# Designing a nanobody against a DUF6883 protein from Imperialibacter

The surface covered by this nanobody combines a stretch of helix with neighbouring strands, and presents aromatic and aliphatic side chains among polar ones. It belongs to a DUF6883 domain-containing protein from Imperialibacter, and the sequence shown may be one domain of that protein. All structures here are computed, and every verdict on whether a change helps, hurts or leaves binding alone comes from calculation, not experiment.

Target: MKVIVEKEKITRYLLNTDHPDGSSKAYFFIKHGFQVNHWKAFENALLAHFEQFQSSNAQEITPFGLKYILTGYIETPNGESVLIKSVWFKEKEANFLKLVTAYPY

Starting nanobody (VHH): QVQLQESGGGLVQPGGSLRLSCAASGSILLIGRRGWYRQAPGKQREQVATILVTGFTTYADSVKGRFTISRDNAKNTVYLQMNSLKPEDTAVYYCNARFYLTPIGIEDSWGQGTQVTVSS

In silico complex, binder last:
């Protein structure tokens, strides 16, 4: 099963300090060294976080698919390991998971 | 829970090369950042190079362009290729691995060190 982090989830939401709902998350990740113009570094860090901590997920069944919530560390450009929660979603009949959000734990 | 074994140290002339290896065993799926550090007599241990689980690398200014950190995930081994060695590179070199405890916790593991001596 593929695990996907969409570029726009990063550039328009998680690293967008002007986002009406995500600005506090953006300030947090930017504070730890993630940069919108190097969004690929954040994508790679999120995918590594998923790989390392997927066995500790909590699952929630919804009418539209499965929600996965992970708690675990993300490695940052500043050389830190920071504890976060990340939320991933698999739509019914999809063969991939997409990142919904991530935030400090 | 993570054991590290260094190899590859030795005596070399100025301008020479050495390749250090650091094999990891134990709880390897939870290993994050790995690195090489060094300590010369009478000095504090200093960071030489690090590699993140993503492959992103950092280097001390004194070794940039001469040293390369790399890894082989199939062998759970990290390497330090040291080229254009200088007498000031003489030190004991230590490998380090950060590893995660589930659900929460961070610990570091260190190798025993390998001596690198660059003759002056």

Residues are numbered sequentially along each chain, without an antibody numbering scheme. At the start, the binder's CDR1 hydrogen-bonds to target Q52, E75 and G79. CDR2 meets target N44 and E75, while CDR3 reaches across target Q52, F53, Y73, E75, G79, S81 and L83.

Every change is made in the binder. Each step is built on and compared with the reference, meaning the best design so far.

## Step 1: Y100→H

Y100→H is strongly disfavored by the calculation. In the reference, this CDR3 tyrosine lies against target Q52, F53, Y73 and S81 and hydrogen-bonds to E75 and S81. With histidine, the nanobody cannot be placed reliably. The smaller, more polar ring probably fills this partly aromatic site poorly.

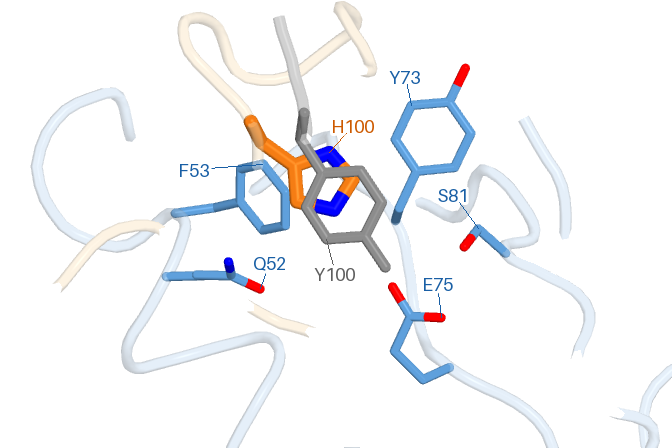
Y100→H, with the old side chain in gray, the new one in orange and target Q52, F53, Y73, E75 and S81 in blue. Dashes in these pictures mark polar contacts in a single prediction; the discussion ignores those that don't recur across predictions.

## Step 2: R34→M and I104→P

With R34→M and I104→P, the modelled interface improves. Binder position 34, in CDR1, has no lasting contact with the target as either residue. In CDR3, isoleucine touches target L83, whereas proline reaches Y73 as well, and binder L30 also gains contact with target F53. Proline may steady the loop, although its effect cannot be separated from the methionine's. Both changes enter the reference.

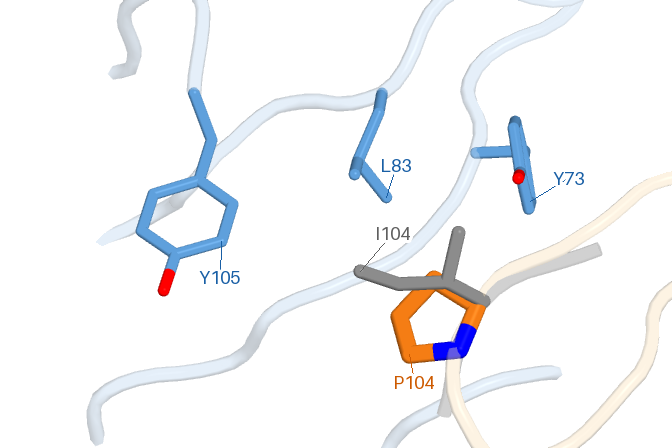
I104→P beside target Y73, L83 and Y105.

## Step 3: G32→H and L52→N

The variant carrying G32→H and L52→N is expected to be a weaker binder. In CDR1, H32 only grazes target Q52, where glycine grazed both Q52 and E75. In CDR2, N52 trades leucine's packing against target E75 for marginal contact with the same pair.

The nanobody also shifts. Binder R33 gains a salt bridge to target E75, and binder Q47 and T54 reach target G79 and E51, respectively. These gains apparently do not repay the loss of the backbone hydrogen bonds made by binder I31 and R33, or of the contact between binder L30 and target F53.

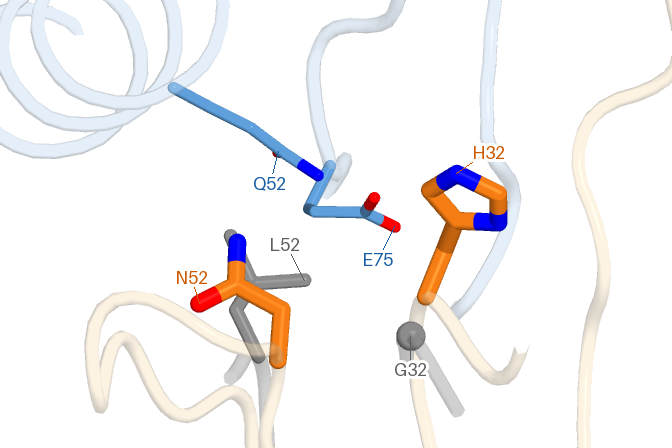
L52→N and G32→H near target Q52 and E75, with the old binder laid onto the new pose.

## Step 4: P104→F

The calculation disfavors P104→F. Phenylalanine keeps the contact with target L83 but exchanges Y73 for T71. A larger hydrophobic group is therefore not enough here, and the contact with Y73 or proline's backbone restraint may be worth more.

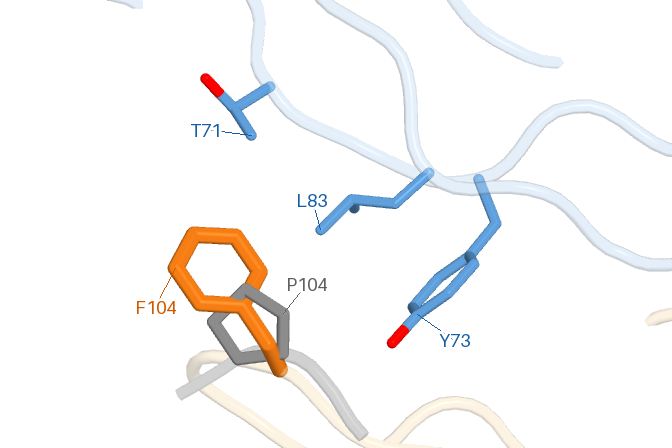
P104→F with target T71, Y73 and L83.

## Step 5: L30→F and I106→F

When L30→F is combined with I106→F, the modelled interface deteriorates sharply. In the reference, binder L30 rests on target F53 and binder I106, in CDR3, on target Y73. Pairing aromatic rings can be productive, but this variant has no dependable binding geometry. Either new ring may be too bulky for its place.

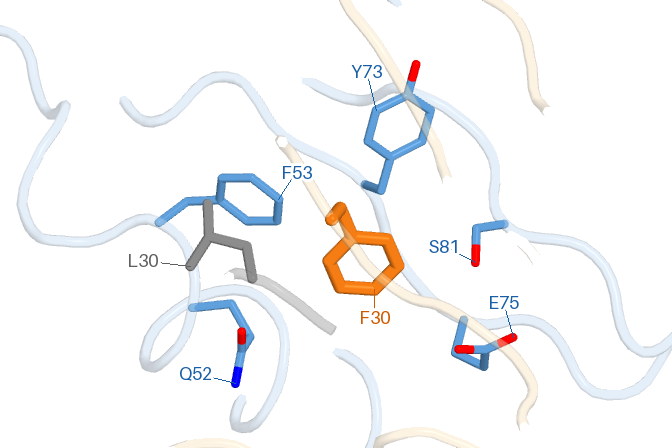
L30→F near target Q52, F53, Y73, E75 and S81.

## Step 6: T54→S

T54→S is expected to give a stronger binder. This CDR2 residue touches target N44 before and after the change, and the gains appear elsewhere: binder V53 now meets target A48, and binder Y100 adds packing against target E75. Removing threonine's methyl group may let the nanobody settle closer to the helix. S54 is carried forward.

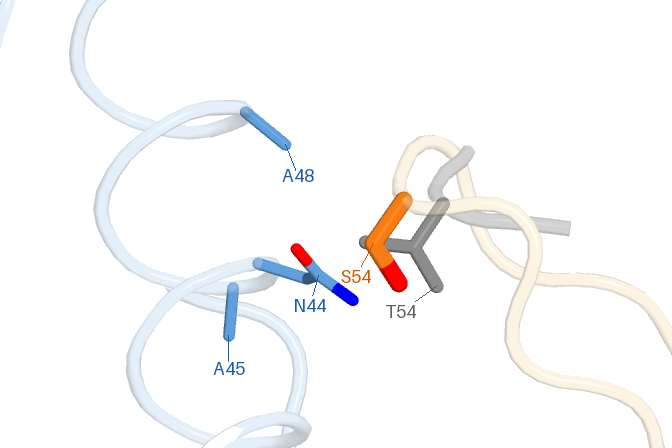
T54→S beside target N44, A45 and A48.

## Step 7: L30→H and S54→M

Together, L30→H and S54→M are heavily disfavored by the calculation. H30 keeps leucine's contact with target F53 and adds a hydrogen bond to the backbone of target Q52. M54 extends serine's reach from target N44 to A45. These added contacts do not explain the decline, though burying a polar ring or crowding the helix could carry a cost.

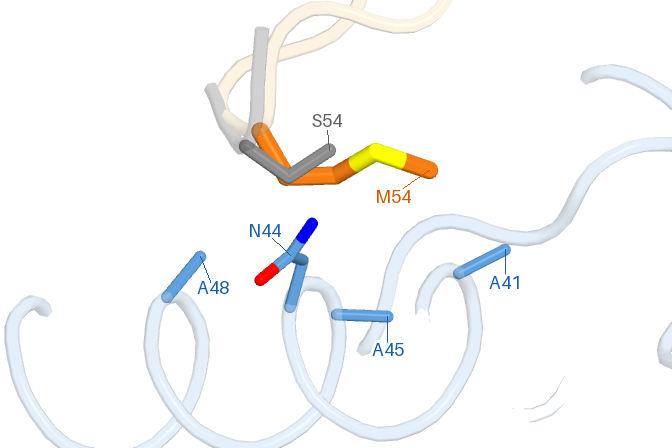
S54→M with target A41, N44, A45 and A48.

## Step 8: I31→V, L52→F and V53→I

The modelled interface deteriorates with I31→V, L52→F and V53→I. V31 preserves the backbone hydrogen bond to target Q52. F52 still lies against target E75 and also reaches G79. I53, like valine, touches target A48, Q52 and E75 and keeps its backbone bond to E75. With the old contacts intact at all three positions, the cause remains unclear.

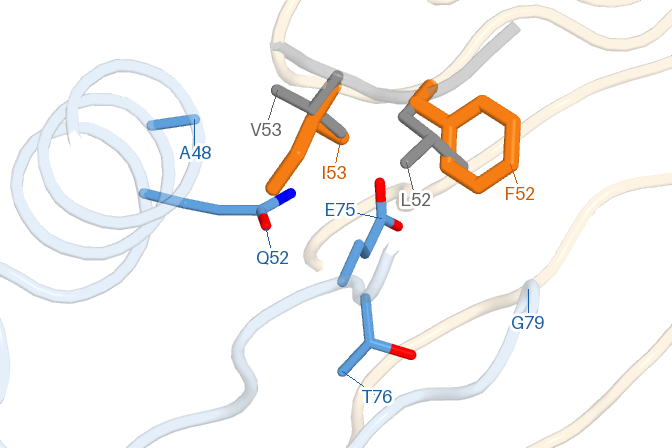
V53→I and L52→F among target A48, Q52, E75, T76 and G79.

## Step 9: R98→S

A much weaker binder is expected from R98→S. The CDR3 arginine hydrogen-bonds to target S81, and without it the calculation finds no convincing arrangement of the complex. Serine can also form hydrogen bonds, but is probably too short to span the same gap.

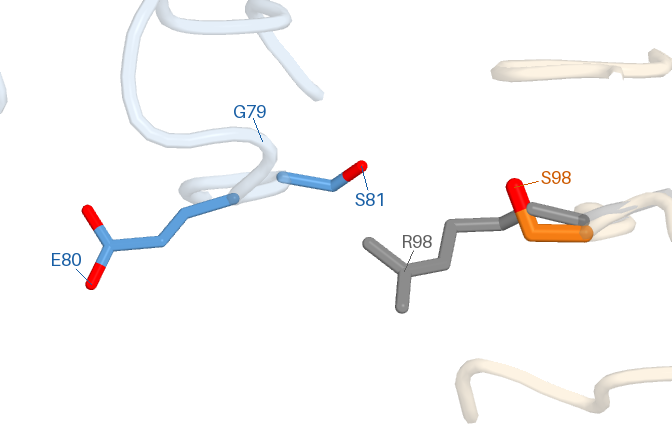
R98→S near target G79, E80 and S81, with the variant laid onto the earlier design's pose.

## Step 10: R33→P and L52→E

The calculation strongly disfavors R33→P with L52→E. In the reference, binder R33 bonds through its backbone to target E75 and also to the backbone of target G79, while binder L52 leans on E75. The variant's placement is uncertain. Proline lacks a backbone NH, and glutamate would bring a negative charge beside E75, so either could be responsible.

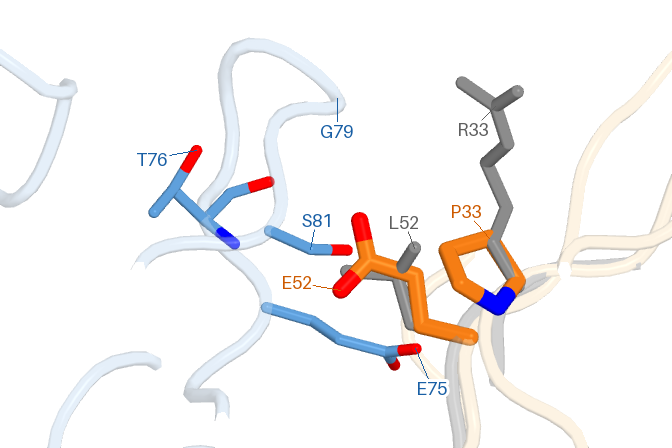
L52→E and R33→P near target E75, T76, G79 and S81, with the variant laid onto the earlier design's pose.

## Step 11: S54→Y, Y100→T and G105→P

With S54→Y, Y100→T and G105→P, the modelled interface deteriorates severely. No trustworthy complex emerges, and each change offers a possible reason. Tyrosine puts a large ring where serine meets target N44. Threonine removes the ring that spans target Q52, F53, Y73, E75 and S81. Proline constrains a CDR3 backbone that hydrogen-bonds to target Y73.

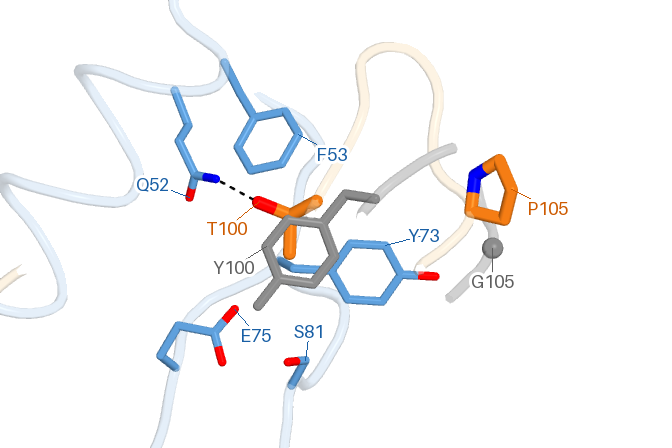
Y100→T and G105→P with target Q52, F53, Y73, E75 and S81.

## Step 12: L30→I, L52→S and Y100→F

The combination of L30→I, L52→S and Y100→F is favored by the calculation. I30 touches target Q52 as well as F53, and S52 stays against target E75. F100 gives up tyrosine's hydrogen bonds and its contact with target Q52, but still covers F53, Y73, E75 and S81. The hydroxyl is thus dispensable in this setting.

Within CDR2, V53 loses its packing against target A48, Q52 and E75, while F56 gains target F34, A41 and A45. The smaller residue at binder position 52 may allow this rearrangement, but no change is tested alone. All three pass into the reference.

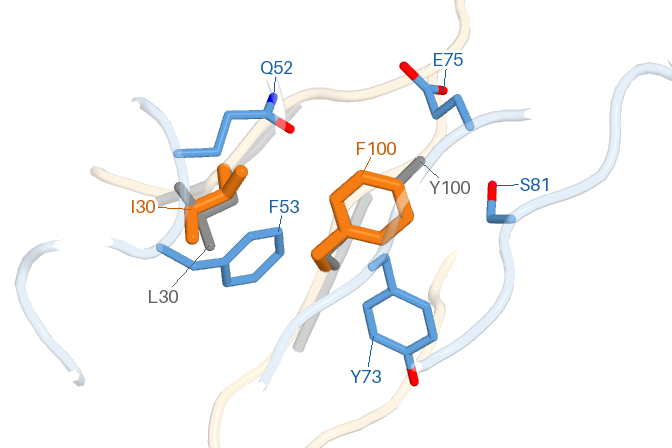
Y100→F and L30→I beside target Q52, F53, Y73, E75 and S81.

## Step 13: S52→N and S54→G

S52→N with S54→G is expected to make a far weaker binder. N52 stays against target E75 and adds a hydrogen bond to the backbone of T76, while G54 retains only a faint contact with target N44. Binder V53 recovers its earlier packing, but binder F56 loses target A45 and E75. This partly reverses the rearrangement in step 12 and suggests that the seating of F56 matters more than the packing of V53.

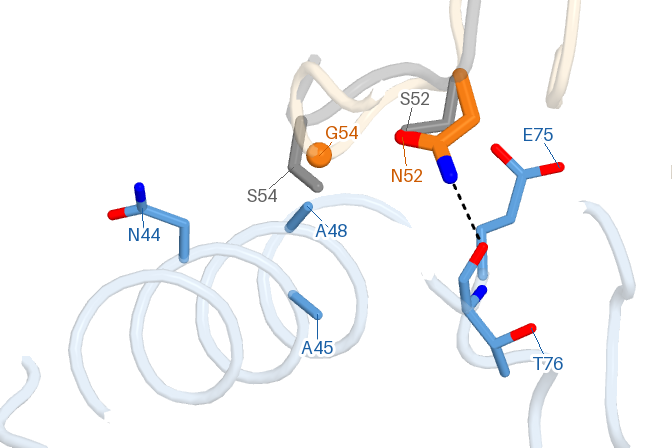
S54→G and S52→N with target N44, A45, A48, E75 and T76.

## Step 14: F100→M

The modelled interface deteriorates markedly on F100→M. Phenylalanine lies against target F53, Y73, E75 and S81, whereas methionine leaves the binding mode unresolved. Taken with the histidine result, this suggests that the site needs the broad, flat ring shared by phenylalanine and tyrosine, and that hydrophobicity alone is insufficient.

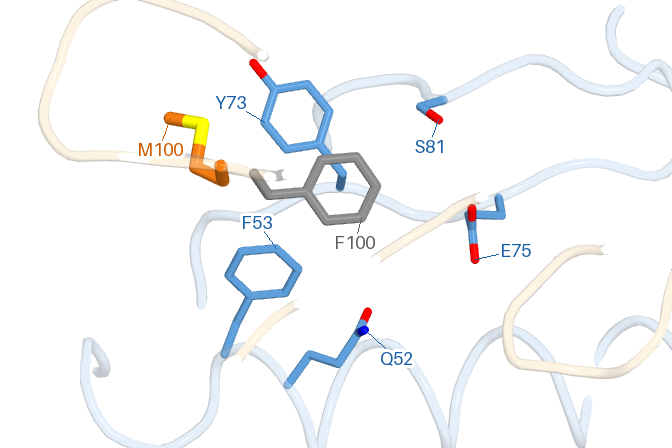
F100→M near target Q52, F53, Y73, E75 and S81, with the variant laid onto the earlier design's pose.

## Step 15: R33→L and P104→H

R33→L and P104→H together are strongly disfavored by the calculation, which cannot settle on a position for the nanobody. Leucine could in principle keep arginine's backbone bond to target E75, but its side chain cannot bond to target G79. Histidine replaces the compact, nonpolar ring lying on target Y73 and L83. The cost cannot be assigned to either change alone.

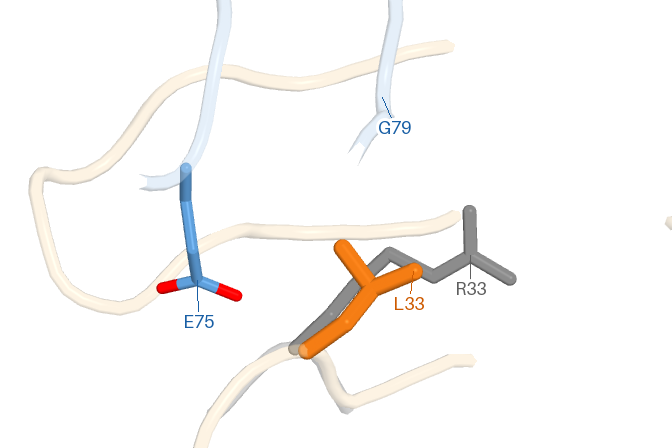
R33→L near target E75 and G79, with the variant laid onto the earlier design's pose.

## Step 16: G105→R

G105→R leaves the modelled interface about as good as before. Arginine makes the same backbone hydrogen bond to target Y73 as glycine and adds no other contact, so its side chain appears to be tolerated without contributing. The reference keeps glycine.

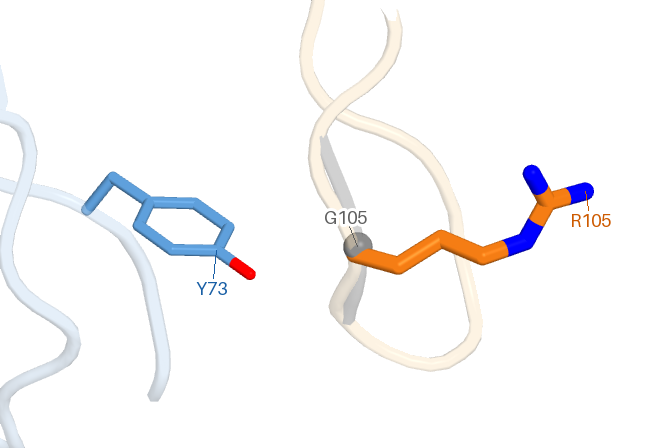
G105→R beside target Y73.

## Step 17: S54→G, P104→R and G105→F

The design with S54→G, P104→R and G105→F is expected to be a much weaker binder, and its docking is too uncertain to interpret. Glycine removes the side chain that meets target N44, and arginine brings charge to the nonpolar contact with target Y73 and L83. Phenylalanine adds bulk where the backbone bonds to Y73. Since position 105 accepts arginine, the other changes are plausible suspects, though none is isolated.

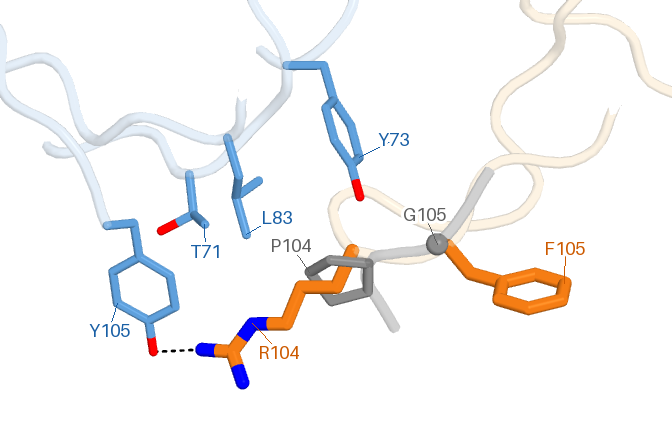
P104→R and G105→F with target T71, Y73, L83 and Y105.

## Step 18: G32→R, V53→H and R98→Q

Under G32→R, V53→H and R98→Q, the modelled interface deteriorates greatly, leaving no well-defined complex. In the reference, G32 skims target Q52 and E75, the backbone of V53 bonds to E75, and R98 bonds to target S81. The larger residues at 32 and 53 may crowd the region around E75, while glutamine may fall short of S81, as suspected for serine in step 9.

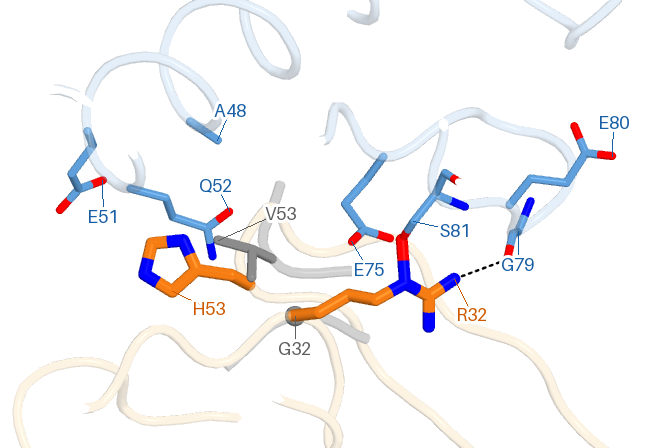
G32→R and V53→H among target A48, E51, Q52, E75, G79, E80 and S81.

## The resulting design

The best design overall comes from step 12 and differs from the start by L30→I, R34→M, L52→S, T54→S, Y100→F and I104→P. It is predicted to bind far better than the starting nanobody, and its interface is modelled with confidence.

Final sequence: QVQLQESGGGLVQPGGSLRLSCAASGSILIIGRMGWYRQAPGKQREQVATISVSGFTTYADSVKGRFTISRDNAKNTVYLQMNSLKPEDTAVYYCNARFFLTPPGIEDSWGQGTQVTVSS

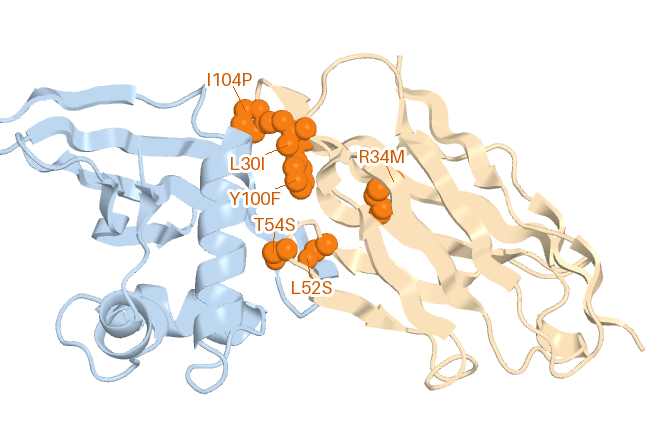
The final complex, with the target in pale blue, the binder in pale orange and the side chains that differ from the start as orange spheres.

## What this target wants from a binder

The predictions favor phenylalanine or tyrosine at binder position 100, against target F53, Y73, E75 and S81. Aliphatic residues suit the surrounding contacts: binder I30 on target Q52 and F53, P104 on target Y73 and L83, and I106 on Y73. In CDR2, the best design has small serines at 52 and 54, with F56 spread over target F34, A41, A45, E75, T76 and P77.

The calculations also favor keeping the polar anchors. Binder R98 bonds to target S81, and binder R33 to the backbone of target G79. Backbone bonds join binder I31 to target Q52, binder R33 and V53 to target E75, and binder G105 to target Y73. Position 105 can also hold arginine, with no predicted gain.

The clearest changes to avoid, each disfavored on its own, are histidine or methionine at 100, serine at 98 and phenylalanine at 104. Replacing R33, enlarging G32, or putting glycine or a bulky residue at 54 also fares poorly, though only tested in combination. Throughout, an extra contact or hydrogen bond is no guarantee of better predicted binding.